# A helical minibinder for YcgR

The target was the flagellar brake protein YcgR from Peribacillus.

Target sequence: MMQLLLPEAETFVKIQRRQYMRLDVTLDTAIHPEHSEFTPLRALTEDISAGGASIRLLKGTNIQSVSQLYLWMELTLKSGEIHYLRLKSKVIRVTEKKHGNMLLHVQFLEPAKNDVKILMRFIFEKQADLKKKGLYV

Starting binder sequence: MEEELREIAETFVPIGEWAARQPAGRRLARAVRRARRDPTLENLRRAYEEADRLWESGDMDDLDGAKRAGWFRFSLGFHLALYRARQ

Structure prediction before any mutation:
Amino acid sequence: MMQLLLPEAETFVKIQRRQYMRLDVTLDTAIHPEHSEFTPLRALTEDISAGGASIRLLKGTNIQSVSQLYLWMELTLKSGEIHYLRLKSKVIRVTEKKHGNMLLHVQFLEPAKNDVKILMRFIFEKQADLKKKGLYV
Amino acid sequence: MEEELREIAETFVPIGEWAARQPAGRRLARAVRRARRDPTLENLRRAYEEADRLWESGDMDDLDGAKRAGWFRFSLGFHLALYRARQ
Repeated sequence: MMQLLLPEAETFVKIQRRQYMRLDVTLDTAIHPEHSEFTPLRALTEDISAGGASIRLLKGTNIQSVSQLYLWMELTLKSGEIHYLRLKSKVIRVTEKKHGNMLLHVQFLEPAKNDVKILMRFIFEKQADLKKKGLYV
Repeated sequence: MEEELREIAETFVPIGEWAARQPAGRRLARAVRRARRDPTLENLRRAYEEADRLWESGDMDDLDGAKRAGWFRFSLGFHLALYRARQ
């Protein structure tokens, strides 16, 4: 009983984790305004998921009153294909980190189907690669 | 007409050519050609708005990466230029 059930349980958990897992990854990104409320910013992600991201902001970045923005990301898939994602995003919160640097938390709003497909493919590939290296449990 | 605005308009030309071949893209194609001929902030804004409309409707889902990179550069240049003009 136990050995025949273990593979099914592990498989089910993997499928769920692919859909909702955060990937701790540092990616180059650009933050563009909706209505020119600020100048476009270059920044690095702290993490991404299928539904949102956390982005590192320098101390003093003036983005506190912004409710929506566009997140641009360049993703390189294992095939070597390079994809540019444009993700309309809702600002959920800005949290202060040590030394006054900030973390911008965003939720993606109705992302284009192709962008979701590429993002999920990227996350899946990176999760699989990390698992092979024993860096992700 | 500033040389900067002309350069920004040129980044959108491949998207404009793609749009001309799409039934839903005719307004975008016209806006891109107008911005190329007469690169003012207003004409750049109209091109940006038409592209955003097609994006929101899903008509740009199959746009290739080179054209998406062009939109990124257009968006960057347009927002910088618009921000400066409002200061």

All structures and outcomes described here were predicted by a model rather than measured, and real binding may differ.

## Aromatic residues of helix 4

Per the model, F72I/Y83F probably impaired recognition of the target severely compared with the parent, meaning the best design so far, here the starting binder. Binder F72 had rested against target A30, H32 and W72, and binder Y83 against target F38 and T39. The variant could not be placed reliably on the target. One swap removed a ring and the other a hydroxyl group, but their effects could not be separated.

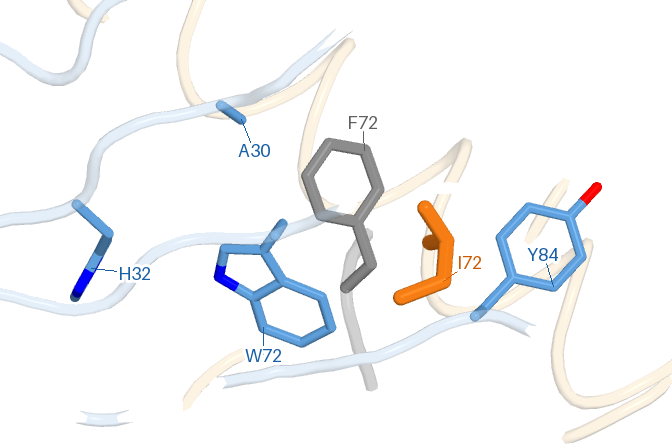
F72I, with the old side chain in gray, the new one in orange, and target A30, H32, W72 and Y84 in blue. In every panel, a dashed line is a polar contact in that particular model; the description keeps to bonds found in a majority of the models.

## Helix 3 and the surroundings of target R86

The D52L variant's predicted grip on the target was far looser than the parent's. Binder D52 had formed a salt bridge with target R86 and a hydrogen bond with target Y70. Leucine is similar in shape to aspartate but can make neither interaction, which may explain why no convincing complex emerged.

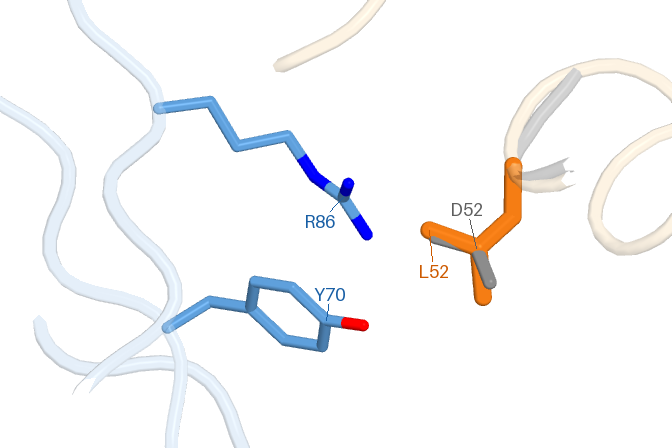
D52L beside target Y70 and R86, with the variant laid onto the parent's pose.

For D52Y, too, computed binding was much weaker than that of the parent. Tyrosine can form hydrogen bonds and stack against arginine, yet the model found no dependable arrangement. Together, the two swaps suggested that the site beside target Y70 and R86 called for a compact, negatively charged side chain.

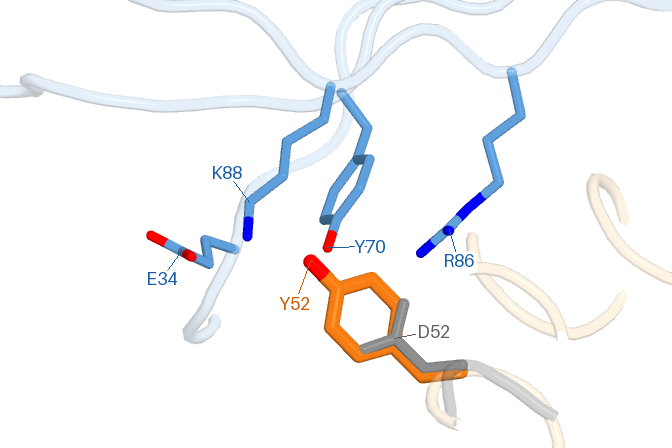
D52Y overlaid on the parent's pose, near target E34, Y70, R86 and K88.

The binder was next altered by W55Q/D61V, and its modelled grip was greatly loosened. Binder W55 had lain against target R86, while D61, in a binder loop, had only grazed target A112, K113 and N114. The variant's position was uncertain. An indole ring offers arginine a broad, electron-rich face, so its loss was the likelier cause, although the loop swap may have contributed.

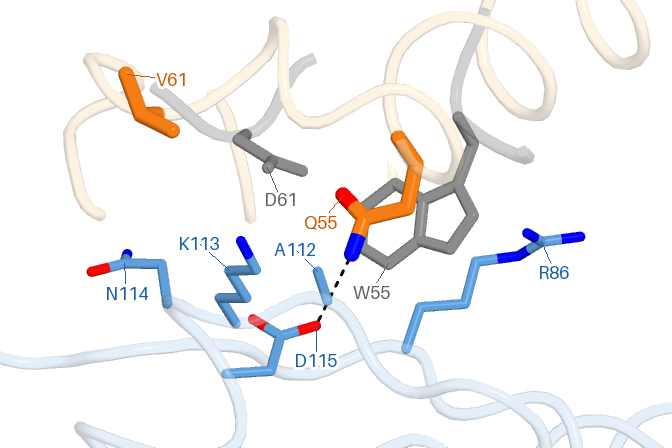
W55Q/D61V with target R86, A112, K113, N114 and D115.

Binding after W55F/R68D was predicted to be much weaker, and no trustworthy interface remained. The first swap shrank the ring beside target R86. The second, in helix 4, removed an arginine that had formed a salt bridge with target D115 and a hydrogen bond to the backbone of target Y84. An aspartate there could repel D115, but either swap might have done the damage.

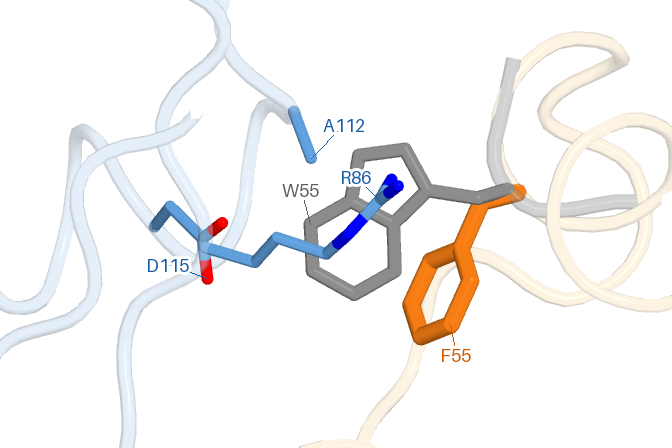
W55F superimposed on the parent's pose, with target R86, A112 and D115.

According to the model, W55V alone probably caused a large loss of recognition. The binder no longer had a well-defined place on the target. Valine is hydrophobic but short, and it favors helices only weakly. The result suggested that hydrophobicity was not enough at binder position 55, and that covering target R86 took the reach and flat surface of tryptophan.

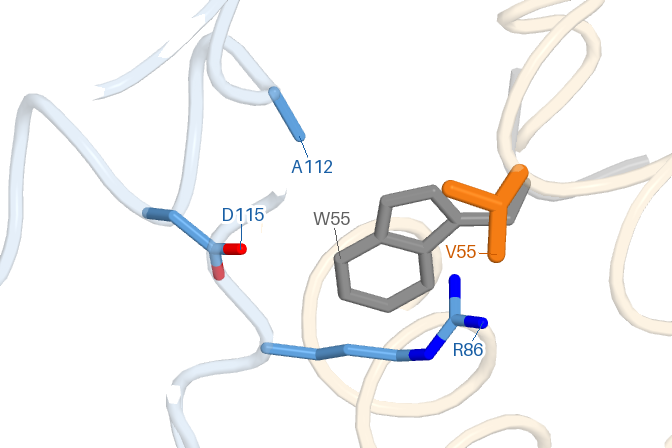
W55V set onto the parent's pose, near target R86, A112 and D115.

## The middle of helix 4 and the target strands

The A69V variant's grip was expected to be far looser than the parent's. The methyl group of binder A69 had sat against target Y84. With valine the model could not settle on a complex, plausibly because a branched side chain crowded a spot where the helix ran close to the target strand.

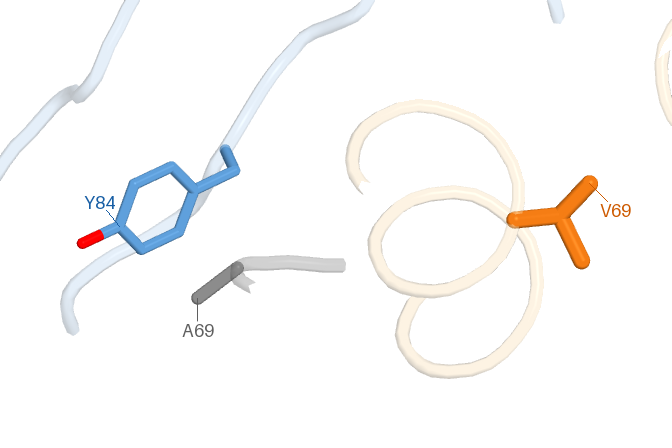
A69V next to target Y84, with the variant laid onto the parent's pose.

When F72V was assessed, its predicted binding fell far below that of the parent. No reliable contacts replaced those of binder F72 with target A30, H32 and W72. Valine was presumably too small to span this patch. This single swap also made it plausible that F72I had contributed to the earlier loss.

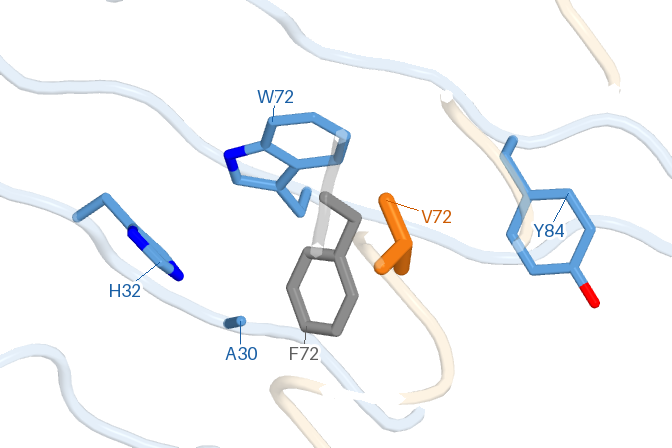
F72V among target A30, H32, W72 and Y84.

Altering the binder by W71Y/F72Y sharply loosened its computed grip. Binder W71 had leaned on target W72 and R86, beside the patch covered by binder F72. Both positions stayed aromatic, yet the docking became uncertain. A smaller ring at 71 may have covered too little, or a hydroxyl at 72 may have been hard to bury.

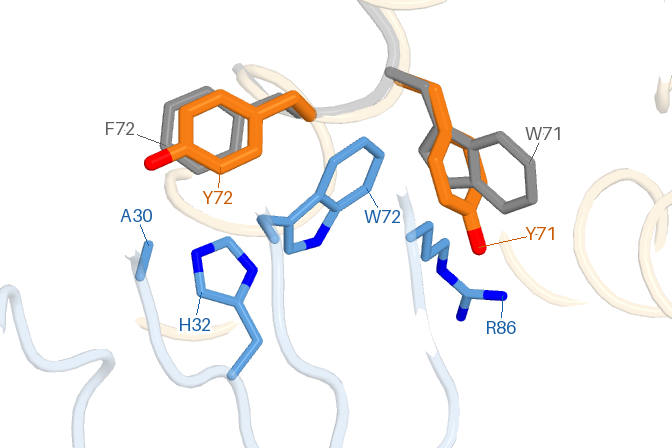
W71Y/F72Y overlaid on the parent's pose, with target A30, H32, W72 and R86.

Modelled binding after A69M was much weaker. Methionine is flexible and well suited to helices, but like valine it gave no credible fit against target Y84. Since both residues are larger than alanine, limited room was the simplest explanation.

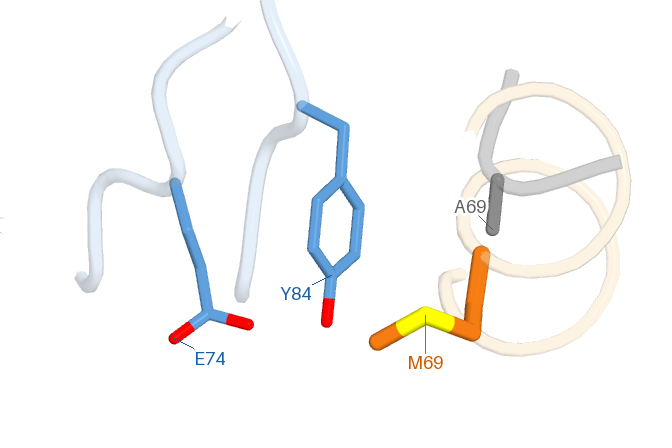
A69M with target E74 and Y84.

## The end of helix 4 and the target loop

Per the model, H79Q/Y83Q probably impaired recognition of the target. Binder H79 had touched target P33 and P40 and formed a hydrogen bond with S36. In the variant, Q79 bonded to the backbone of target P40 and lay along P40, L41 and R42, while binder Q83 found no lasting partner.

The whole binder shifted, bringing its Y48 against target P40 and its W55 and R68 against target W72. Binder D52 lost its links to target Y70 and R86, and binder R68 lost its salt bridge to target D115. The new packing apparently did not repay these losses, which lay well away from the swaps themselves.

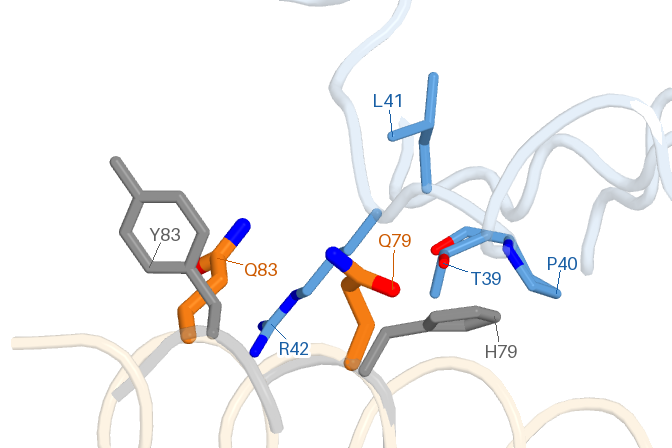
H79Q/Y83Q near target T39, P40, L41 and R42, with the parent laid onto the new pose.

The H79L variant's predicted hold on the target was far looser than the parent's, and its placement was unresolved. Leucine could in principle nestle against target P33 and P40, but it could not hydrogen-bond to S36. Histidine probably suited this loop because it combines a flat ring with polar nitrogens, a pairing that neither leucine nor glutamine offers.

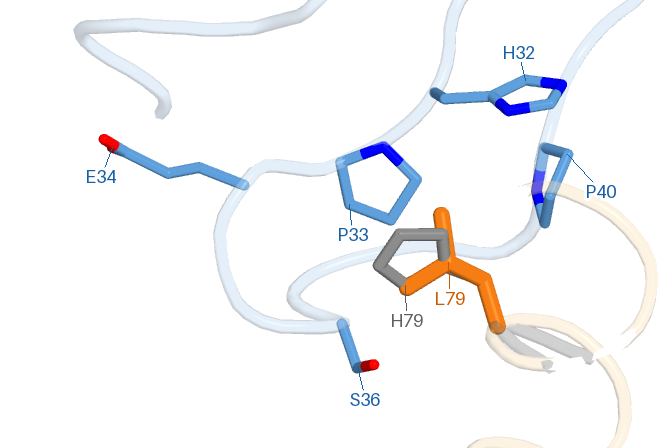
H79L superimposed on the parent's pose, with target H32, P33, E34, S36 and P40.

For L80A, computed binding was much stronger than that of the parent. Binder L80 had pressed against target P40, whereas A80 only brushed T39 and P40, and binder Y83 gained a contact with target E37. The leucine may have been slightly too bulky, so that trimming it let the helix sit more comfortably along the loop. A contact seen in a structure is not necessarily a favorable one. L80A was carried forward as the new parent.

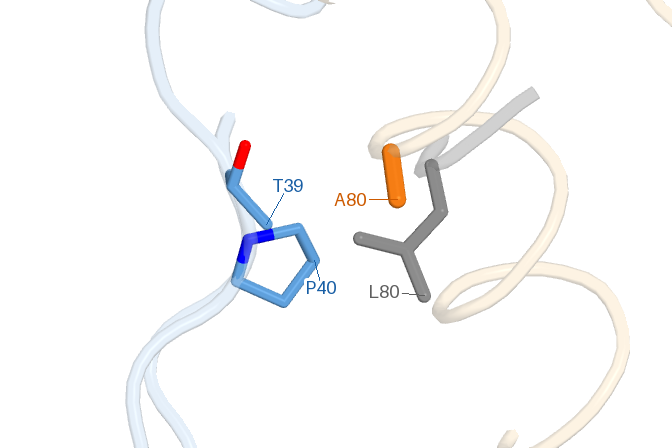
L80A facing target T39 and P40.

## Polar contacts and their neighbors along helix 4

This parent was altered by R68F, which greatly loosened its predicted grip. Binder F68 lay against target W72, Y84 and L85, but the salt bridge to target D115 and the hydrogen bond to the Y84 backbone were gone. Arginine had already supplied packing against Y84, and the added nonpolar contact seemed a poor exchange for its polar bonds.

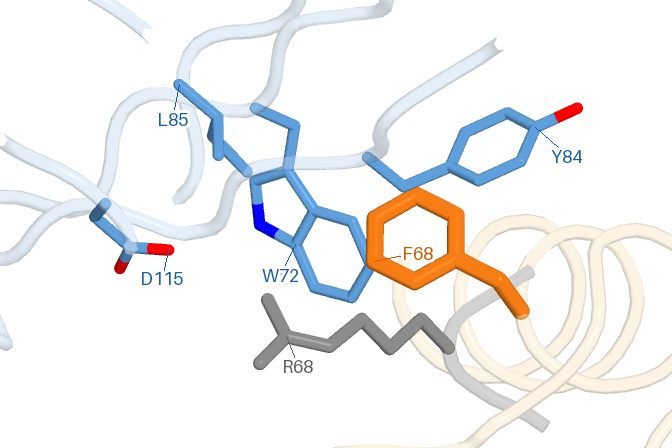
R68F with target W72, Y84, L85 and D115.

Binding after the binder swaps R68E/R86T was expected to be much weaker, and the model offered no clear binding mode. R68E reversed the charge facing target D115. R86T removed the binder's own R86, which had formed a hydrogen bond to the backbone of target H35. The result fitted a need for arginine at position 68, although the share due to R86T was unknown.

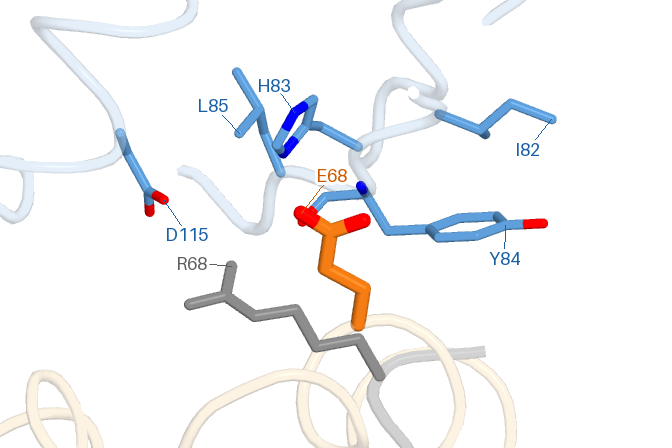
R68E set onto the parent's pose, near target I82, H83, Y84, L85 and D115.

The model indicated that S75P probably impaired recognition severely. Binder S75 had formed a hydrogen bond with target H32, and the variant could not be docked with any certainty. Proline lacks both the serine hydroxyl and a backbone amide hydrogen, so it may have bent the main binding helix as well as removing that bond.

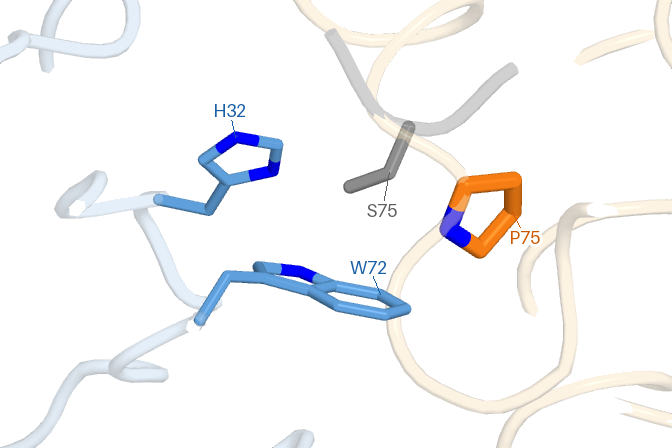
S75P overlaid on the parent's pose, beside target H32 and W72.

The G65R/L82E variant's modelled grip was tighter than the parent's. Binder G65, early in helix 4, had scarcely reached target Y84, whereas R65 stretched along target I82 and Y84. Near the other end, binder E82 kept the contact that leucine had made with target S36 and added a hydrogen bond to it. The extra packing, the polar partner for serine, or both could have produced the gain. Both swaps joined L80A in the parent.

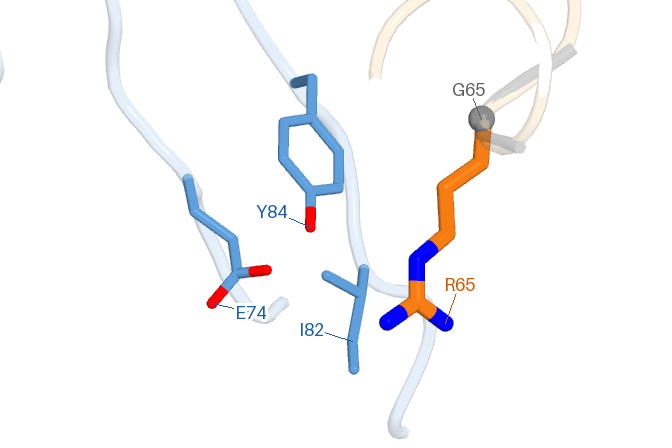
G65R with target E74, I82 and Y84.

In the case of Y48V/F72H, predicted binding was far weaker than that of this parent. Binder Y48, in helix 3, had formed a hydrogen bond with target R86, and binder F72 had covered target A30, H32 and W72. Neither replacement kept a stable contact, the binder moved, and its R65 came away from target Y84. Valine's inability to make the hydrogen bond and histidine's greater polarity were both plausible causes.

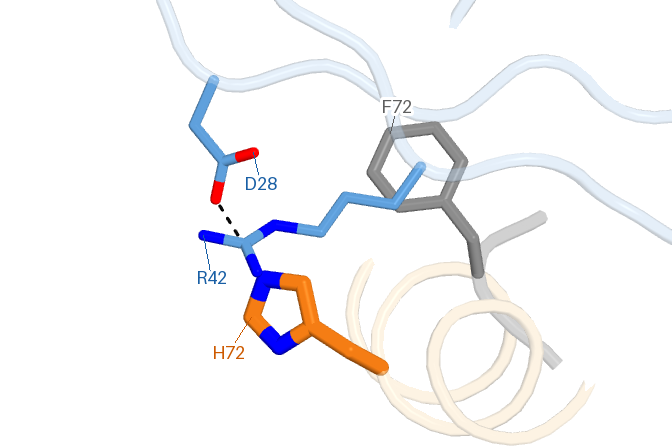
F72H with target D28 and R42, and the parent laid onto the new pose.

## The interface as a whole

The best design was G65R/L80A/L82E, which was predicted to bind far better than the starting binder.

Final sequence: MEEELREIAETFVPIGEWAARQPAGRRLARAVRRARRDPTLENLRRAYEEADRLWESGDMDDLDRAKRAGWFRFSLGFHAAEYRARQ

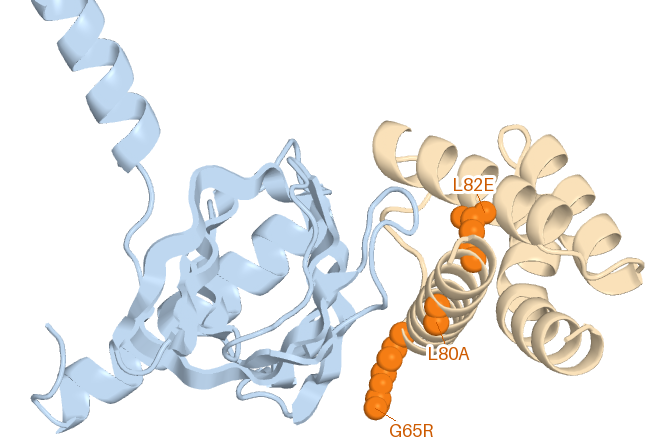
The final complex, with the target in pale blue, the binder in pale orange, and the side chains changed by G65R/L80A/L82E as orange spheres.

On the target's strands, the predictions favored surrounding R86 with an acid at binder position 52 and the aromatic residues Y48, W55 and W71. They also favored phenylalanine at binder position 72 over target A30, H32 and W72, and arginine at 68 to reach target D115 and the Y84 backbone. Single swaps supported binder D52, W55, R68 and F72, whereas Y48 and W71 were changed only in pairs.

Along the target loop from P33 to P40, the model preferred histidine at binder position 79 and a small residue at 80, with binder Y83 resting on target E37 and F38. Arginine at binder position 65 and glutamate at 82 were favored as a pair. The changes to avoid, according to the predictions, were added bulk at 69, proline in place of the hydrogen-bonding serine at 75, small aliphatic residues at 55 or 72, and removal of the charge at 52 or 68.